Designing a minibinder for a rubrerythrin domain protein

The target is a rubrerythrin diiron-binding domain-containing protein from Thermotogae.

Target sequence: MVGLKELMGIALKIEGAGFAYYQKLMERASGKMKELFADLAEQERAHAETFRTMLDDEEKDQSKSGWIEEESAGYLSSYAEISIFPKLQSDEIPASFEDAVKLAMDVEKESIIFYSEIKEYLPKQRDIAQIISEEKDHLRRLVRIYGEK

Starting binder: QEDEDFDEEEFLKLILEQFKKLEILLIIFEKSGHPRKVEAVLDLLEIFEEILEEAMEEEEEEEEEEQ

Predicted starting complex, target first:
Amino acid sequence: MVGLKELMGIALKIEGAGFAYYQKLMERASGKMKELFADLAEQERAHAETFRTMLDDEEKDQSKSGWIEEESAGYLSSYAEISIFPKLQSDEIPASFEDAVKLAMDVEKESIIFYSEIKEYLPKQRDIAQIISEEKDHLRRLVRIYGEK
Amino acid sequence: QEDEDFDEEEFLKLILEQFKKLEILLIIFEKSGHPRKVEAVLDLLEIFEEILEEAMEEEEEEEEEEQ
């Protein structure tokens, strides 16, 4: 059985890795690209704070911690660790702009699916819905900048 | 070949690739009974459809240099 604190911790790790990835892209970029990646990095940082706040609040209310069916929880944990984290924690950012942006797109899609699945189990569902909306905006901006090249 | 034809072809190739990936996920999630994941994949497909429509509307940005 996987607890809500574990899911919030996974989300926090995802957002932290995303922040680092976009910072690395920002450092290599110029012009519009640099502005885009800086904005995305800042939003990932804000998302991490949202999940940290949820985690802190959940730790204060241990008597009511939610639980998820073991099969679903195992899938969600494995998905994040196998799919999302390795892509974001690679020491090498793809050398080409196109591949780097495609990797970011894949991560944004996977995060949207992950957060959409876990939202029903978490408190503050409106905050999670807003994060999902912002991640969708990230995806739109990445696809648009890809087409401009 | 950084000209217009190359960029448009690469953009369409990306969009098609994303549709194919999402369609596979849609099938998987429908068969495994994950309605919230199905809904998320449908939202993602709609995003790419919207972007493609916007790109078609923006094709006119070029002609200001010639009339």

All structures here are predicted, and every binding outcome is computed from them rather than measured.

1. Binder F29 (helix 1) and A40 (helix 2) lean on target I113, while binder I47 (helix 2) lies against target K136 and R140. Would you expect F29M/A40L/I47L to give a stronger or weaker binder? Result: Far weaker, as predicted. The mutant finds no reliable placement, so no single replacement can be blamed. The starting binder remains the parent sequence.

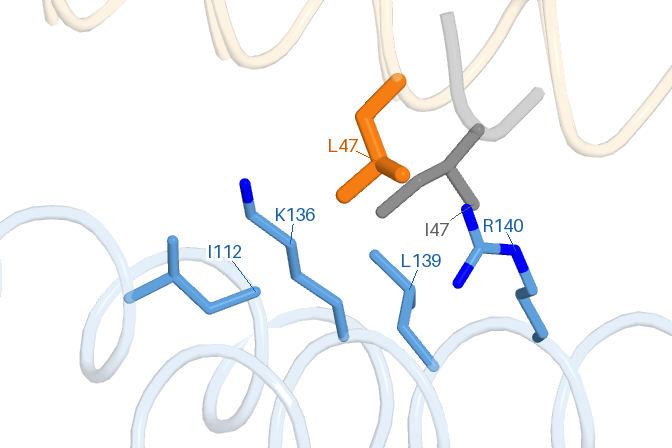
I47L beside target I112, K136, L139 and R140, with the old side chain gray, the new one orange and target residues blue. Only one of the repeated predictions is pictured each time, with dashes for its possible hydrogen bonds; the text follows the consensus of the predictions, so the two can differ.

2. Binder F48, in helix 2, rests against target K109, L139 and V143. Does F48M undermine the parent sequence's predicted binding? Result: No, it keeps pace, but is not retained. M48 keeps only target V143, while binder V41 gains target I113. A sizeable nonpolar side chain seems able to stand in for the ring.

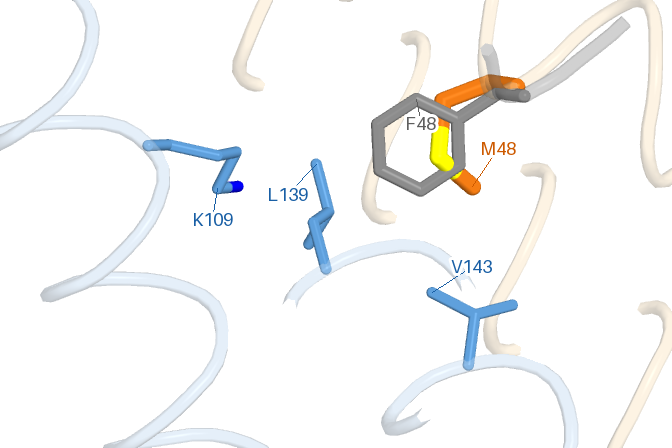
F48M with target K109, L139 and V143.

3. Binder L14, in helix 1, nestles against target K102, M105 and Y146. In binder helix 2, F48 meets target K109, L139 and V143, and E54 pairs with target R144. How would you characterise the predicted effect of L14F/F48M/E54Q? Result: Very unfavourable, and the mutant is dropped. No dependable complex emerges. Since F48M alone is tolerated, suspicion falls on the bulkier F14, the lost charge at 54, or the combination.

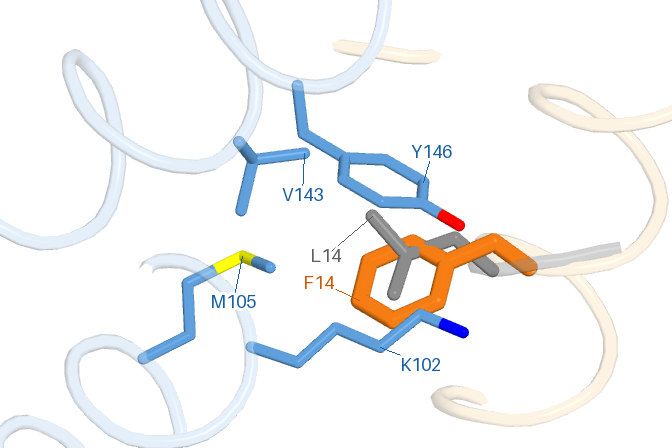
L14F with target K102, M105, V143 and Y146.

4. Binder A40 points its methyl group at target I113. Is complex formation predicted to be favoured or disfavoured by A40L alone? Result: Strongly disfavoured, so alanine stays. The binder has no convincing position on the target. The helix probably approaches too closely here to admit leucine, which could by itself account for mutant 1.

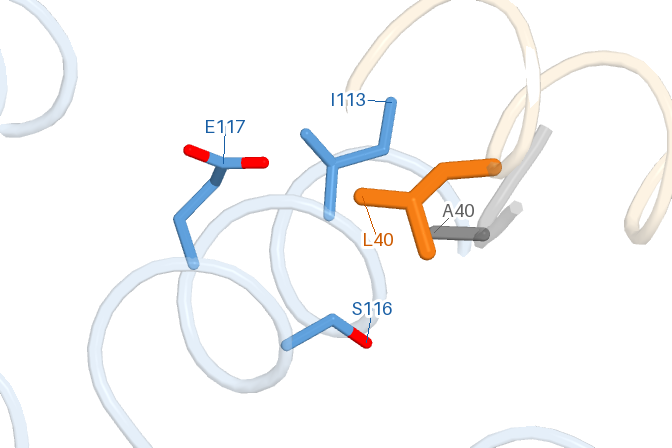
A40L with target I113, S116 and E117.

5. Binder F48 covers target L139, V143 and part of K109. Does F48S strengthen or weaken the modelled complex? Result: It weakens it greatly and is discarded. The binding arrangement becomes uncertain. Unlike methionine, small polar serine presumably leaves this hydrophobic patch unfilled.

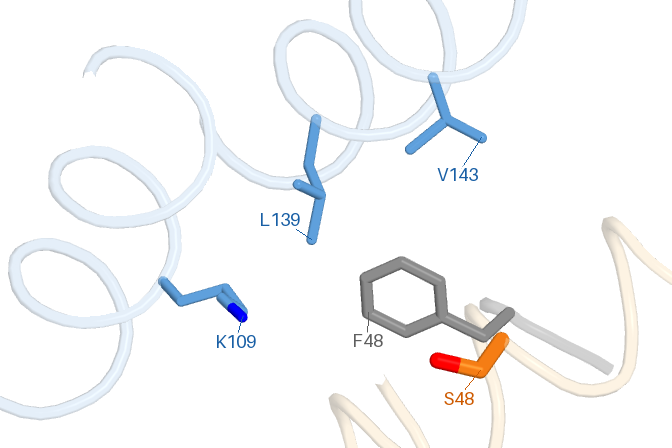
F48S with target K109, L139 and V143.

6. Binder K37, in helix 2, lies along target Y75, I113 and E117. With K37M, would you expect a stronger or weaker binder? Result: Much stronger in the prediction, and this becomes the parent sequence. M37 keeps the same neighbours, while binder F29 gains target Y75 and binder V41 gains target I113. Methionine likely offers lysine's reach without burying a charge against a largely nonpolar surface.

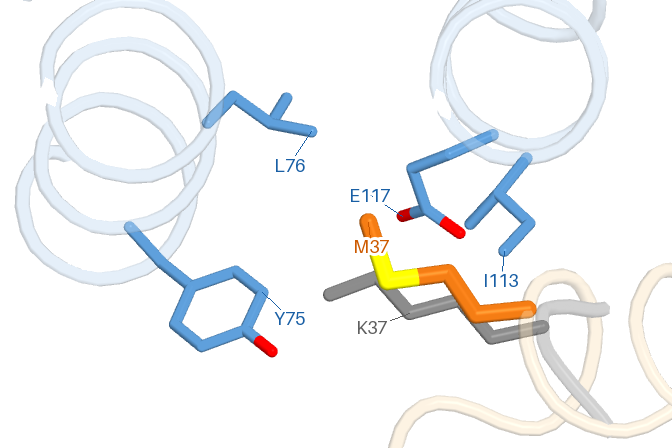
K37M with target Y75, L76, I113 and E117.

7. Binder I47 sits against the long side chains of target K136 and R140. Does I47W undermine the parent sequence's modelled binding? Result: Yes, so isoleucine stays. W47 also reaches target L139, but binder F48 loses target V143 and binder F11 loses target G147. The large ring may displace useful packing nearby.

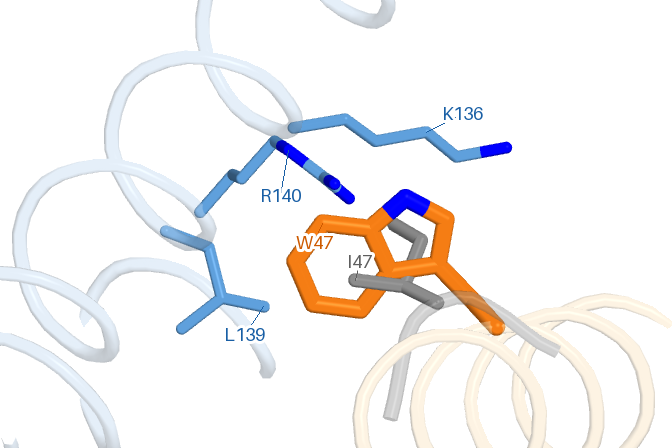
I47W with target K136, L139 and R140.

8. Binder L44, in helix 2, fits among target K109, I112 and I113. How would you describe the computed effect of L44Y on binding? Result: Highly unfavourable, and it is rejected. Y44 adds target L139, but binder F29 and M37 leave target I113, and binder Q18 loses its hydrogen bond to target K109. Tyrosine's length and hydroxyl probably disturb a closely fitted site.

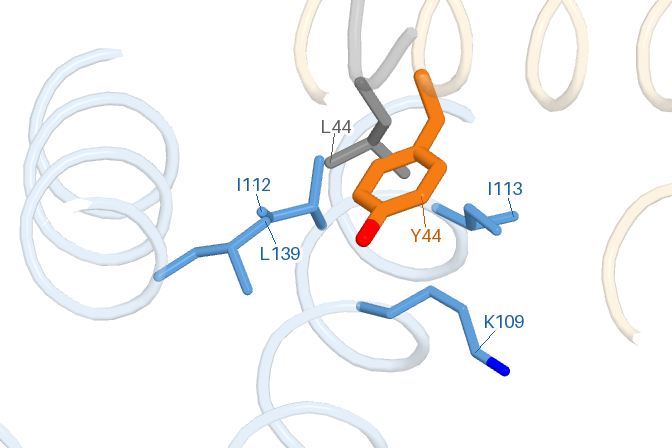
L44Y with target K109, I112, I113 and L139.

9. Binder E10, in helix 1, lies against target Y146 and hydrogen-bonds to it. Does E10A favour or disfavour the predicted complex? Result: Neither, and the parent sequence stands. A10 only grazes target Y146, while binder F6 picks up target E148. The hydrogen bond appears dispensable, perhaps because water can replace it.

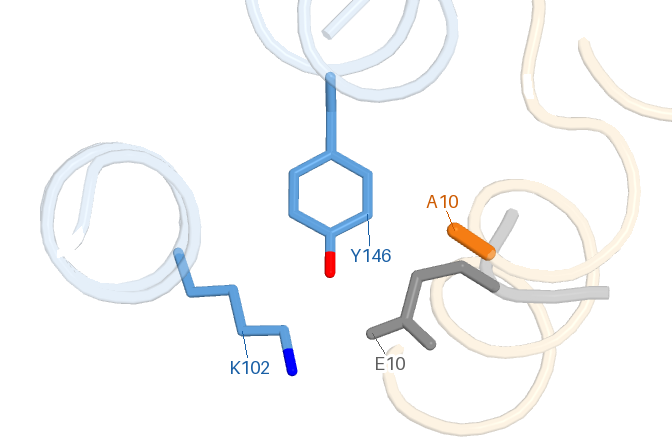
E10A with target K102 and Y146.

10. Binder F29 now touches target Y75, Y79 and I113. Binder M37 touches target Y75, I113 and E117, and binder E54 forms a salt bridge with target R144. Is F29A/M37D/E54R expected to strengthen or weaken the complex? Result: It weakens it and is set aside. A29 and R54 make no lasting contact, and D37 brings negative charge near target E117. Lost packing, repulsion and the broken salt bridge could each contribute.

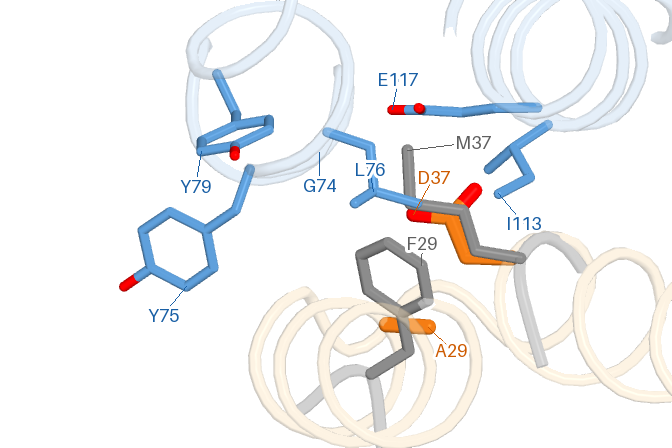
M37D and F29A with target Y75, L76, Y79, I113 and E117.

11. The binder's loop residues F6 and D7 meet target G147, D7 through a backbone hydrogen bond. Binder R36, in helix 2, lies on target E117 and E120, pairing with E117 and hydrogen-bonding to target Y121. Would F6K/D7N/R36Y give a stronger or weaker predicted binder? Result: Neither, so nothing carries forward. K6 disengages, while N7 bonds to the target G147 backbone and touches target K149. Y36 still lies on both glutamates but lacks arginine's polar links, suggesting that those links are expendable or offset here.

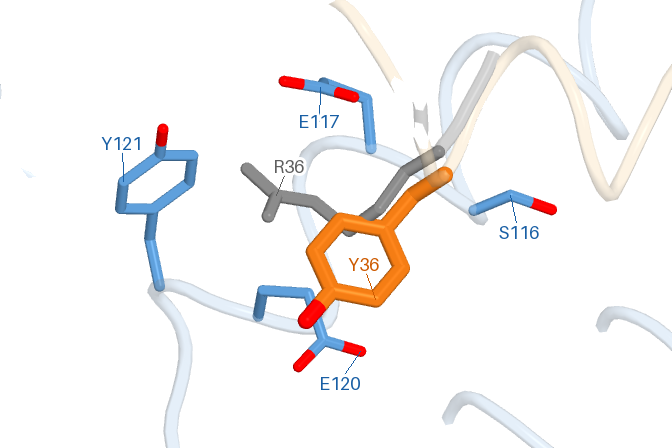
R36Y with target S116, E117, E120 and Y121.

12. In binder helix 1, K21 pairs with target D106 but sits near the like-charged target K109, and L25 only brushes target I113. Binder H34, in the loop between the helices, rests on target Y75. Does K21Q/L25Q/H34R undermine the parent sequence's predicted binding? Result: No, it builds on it and becomes the new parent sequence. Q21 hydrogen-bonds to target K109, and Q25 to target Y79 and E110. R34 keeps target Y75, bonds to target S72 and forms a salt bridge with target E117. Relieved repulsion and better polar pairing may both help, though the credit cannot be divided.

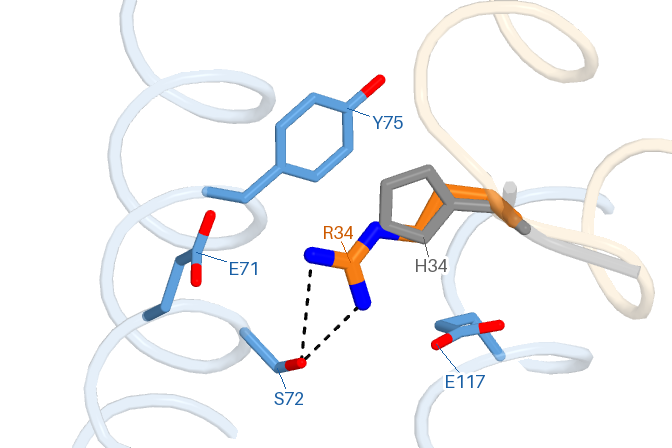
H34R with target E71, S72, Y75 and E117.

13. Binder D7 holds target G147 backbone to backbone, binder F11 (helix 1) touches target V143, and binder E39 (helix 2) has no regular partner. What is the predicted effect of D7N/F11W/E39Q on binding? Result: Neutral, and the mutant is not adopted. N7 preserves the backbone bond and Q39 remains free. W11 bonds to the target V143 backbone and reaches target Y146 and G147, while binder E10 loses its bond to target Y146. Gains and losses may cancel.

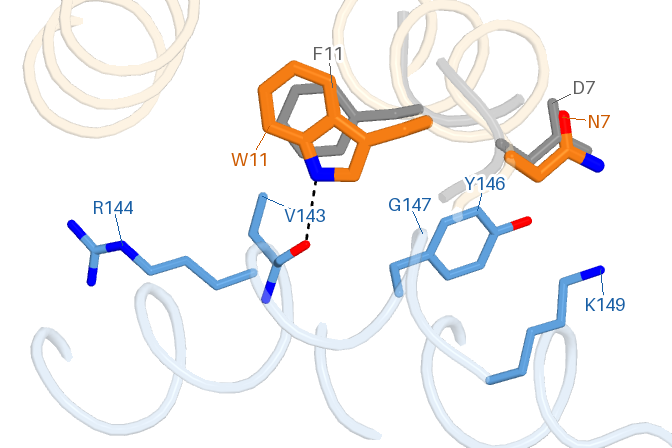
F11W and D7N with target V143, R144, Y146, G147 and K149.

14. Binder I51, in helix 2, lies among target R140, V143 and R144. Is modelled complex formation favoured or disfavoured by I51H? Result: Disfavoured, so isoleucine remains. H51 bonds to the target V143 backbone but leaves target R140, and binder D7 shifts off target G147. A polar ring probably suits valine and the arginines' carbon chains less well.

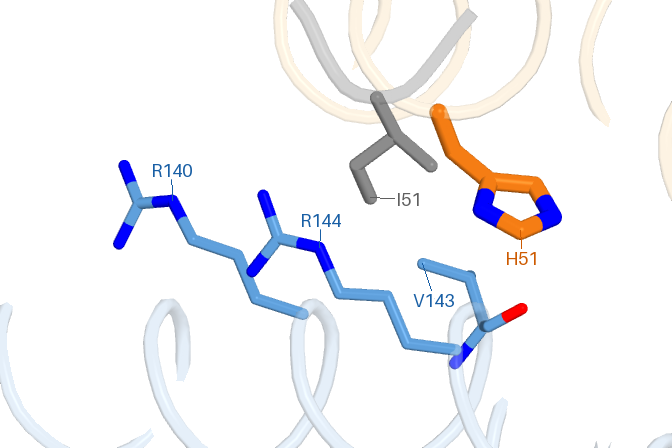
I51H with target R140, V143 and R144.

15. Binder F11 rests on target V143. Does F11W alone strengthen or weaken the computed complex? Result: It does neither and is not kept. W11 again bonds to the target V143 backbone and touches target Y146. There seems to be room for either ring, and the contacts do not explain why the additions bring no gain.

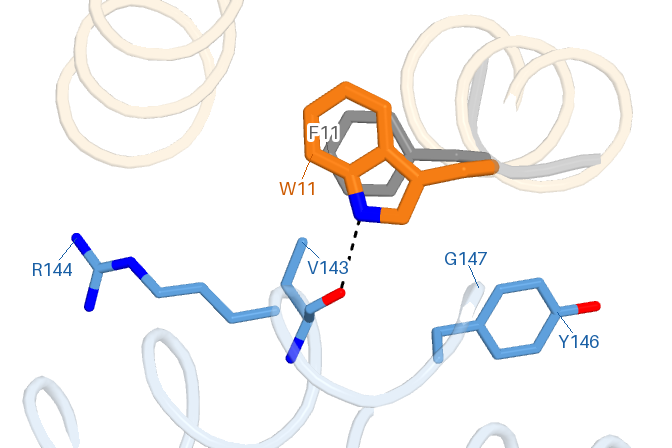
F11W with target V143, R144, Y146 and G147.

16. Binder E10 bonds to target Y146, binder R36 engages target E117, E120 and Y121, and binder L44 meets target K109, I112 and I113. Would you expect E10Y/R36Y/L44Y to bind more strongly or more weakly? Result: Far more weakly in the model, and it is abandoned. Y10 adds target E98 and K149, Y36 keeps only target E120, and Y44 trades both target isoleucines for L139. Given mutant 8, L44Y is the likeliest cause.

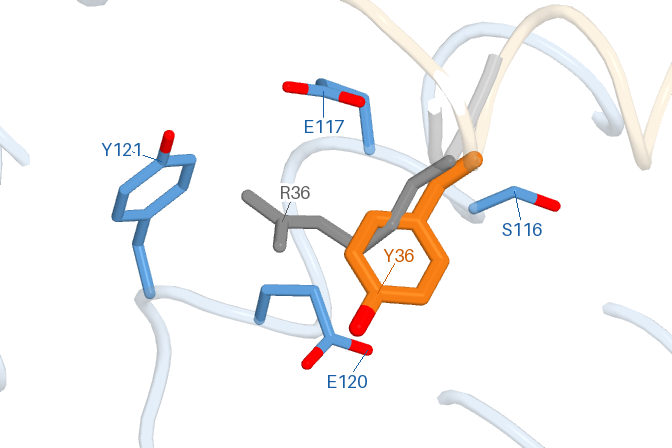
R36Y with target S116, E117, E120 and Y121.

17. Binder D7 contacts target G147, binder E8 (helix 1) has no settled partner, and binder L44 sits against target K109, I112 and I113. Does D7N/E8L/L44I undermine predicted binding? Result: No, it keeps pace, leaving the parent sequence in place. N7 retains the backbone bond, L8 stays clear of the target, and I44 keeps leucine's neighbours while adding target L139. A compact aliphatic side chain appears to fit where tyrosine does not.

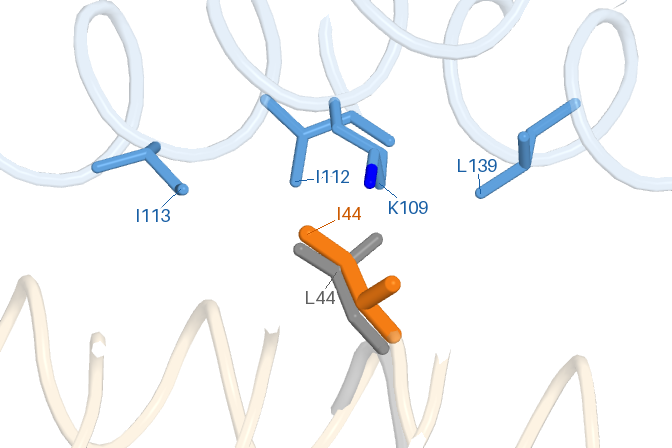
L44I with target K109, I112, I113 and L139.

The best design is mutant 12, which carries K21Q/L25Q/H34R/K37M and is predicted to bind far better than the starting binder.

Final sequence: QEDEDFDEEEFLKLILEQFKQLEIQLIIFEKSGRPRMVEAVLDLLEIFEEILEEAMEEEEEEEEEEQ

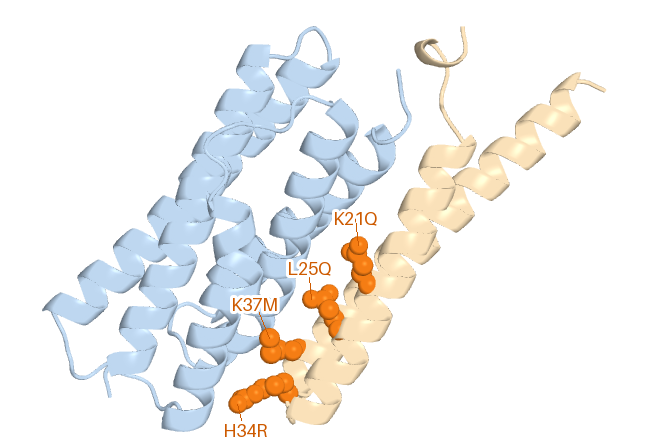
The final complex, with the target pale blue, the binder pale orange and the changed side chains as orange spheres.

The predictions favour a closely fitted nonpolar strip along binder helix 2. That means methionine at 37 against target Y75 and I113, small alanine at 40, and leucine or isoleucine at 44 against target I112 and I113. It continues with isoleucine at 47 and 51 along target K136, R140 and V143, and phenylalanine or methionine at 48 over target V143. Binder L14 and F29 add packing from helix 1, though neither is tested alone.

Around this strip, the models favour polar partners as a set: binder Q21 for target K109, binder Q25 for target Y79 and E110, and binder R34 for target S72 and E117. Binder positions 7, 10 and 11 tolerate the replacements in neutral mutants without clear benefit. The predictions argue against extra bulk at binder positions 40, 44 and 47, serine at 48, histidine at 51 and, probably, any charge at 37.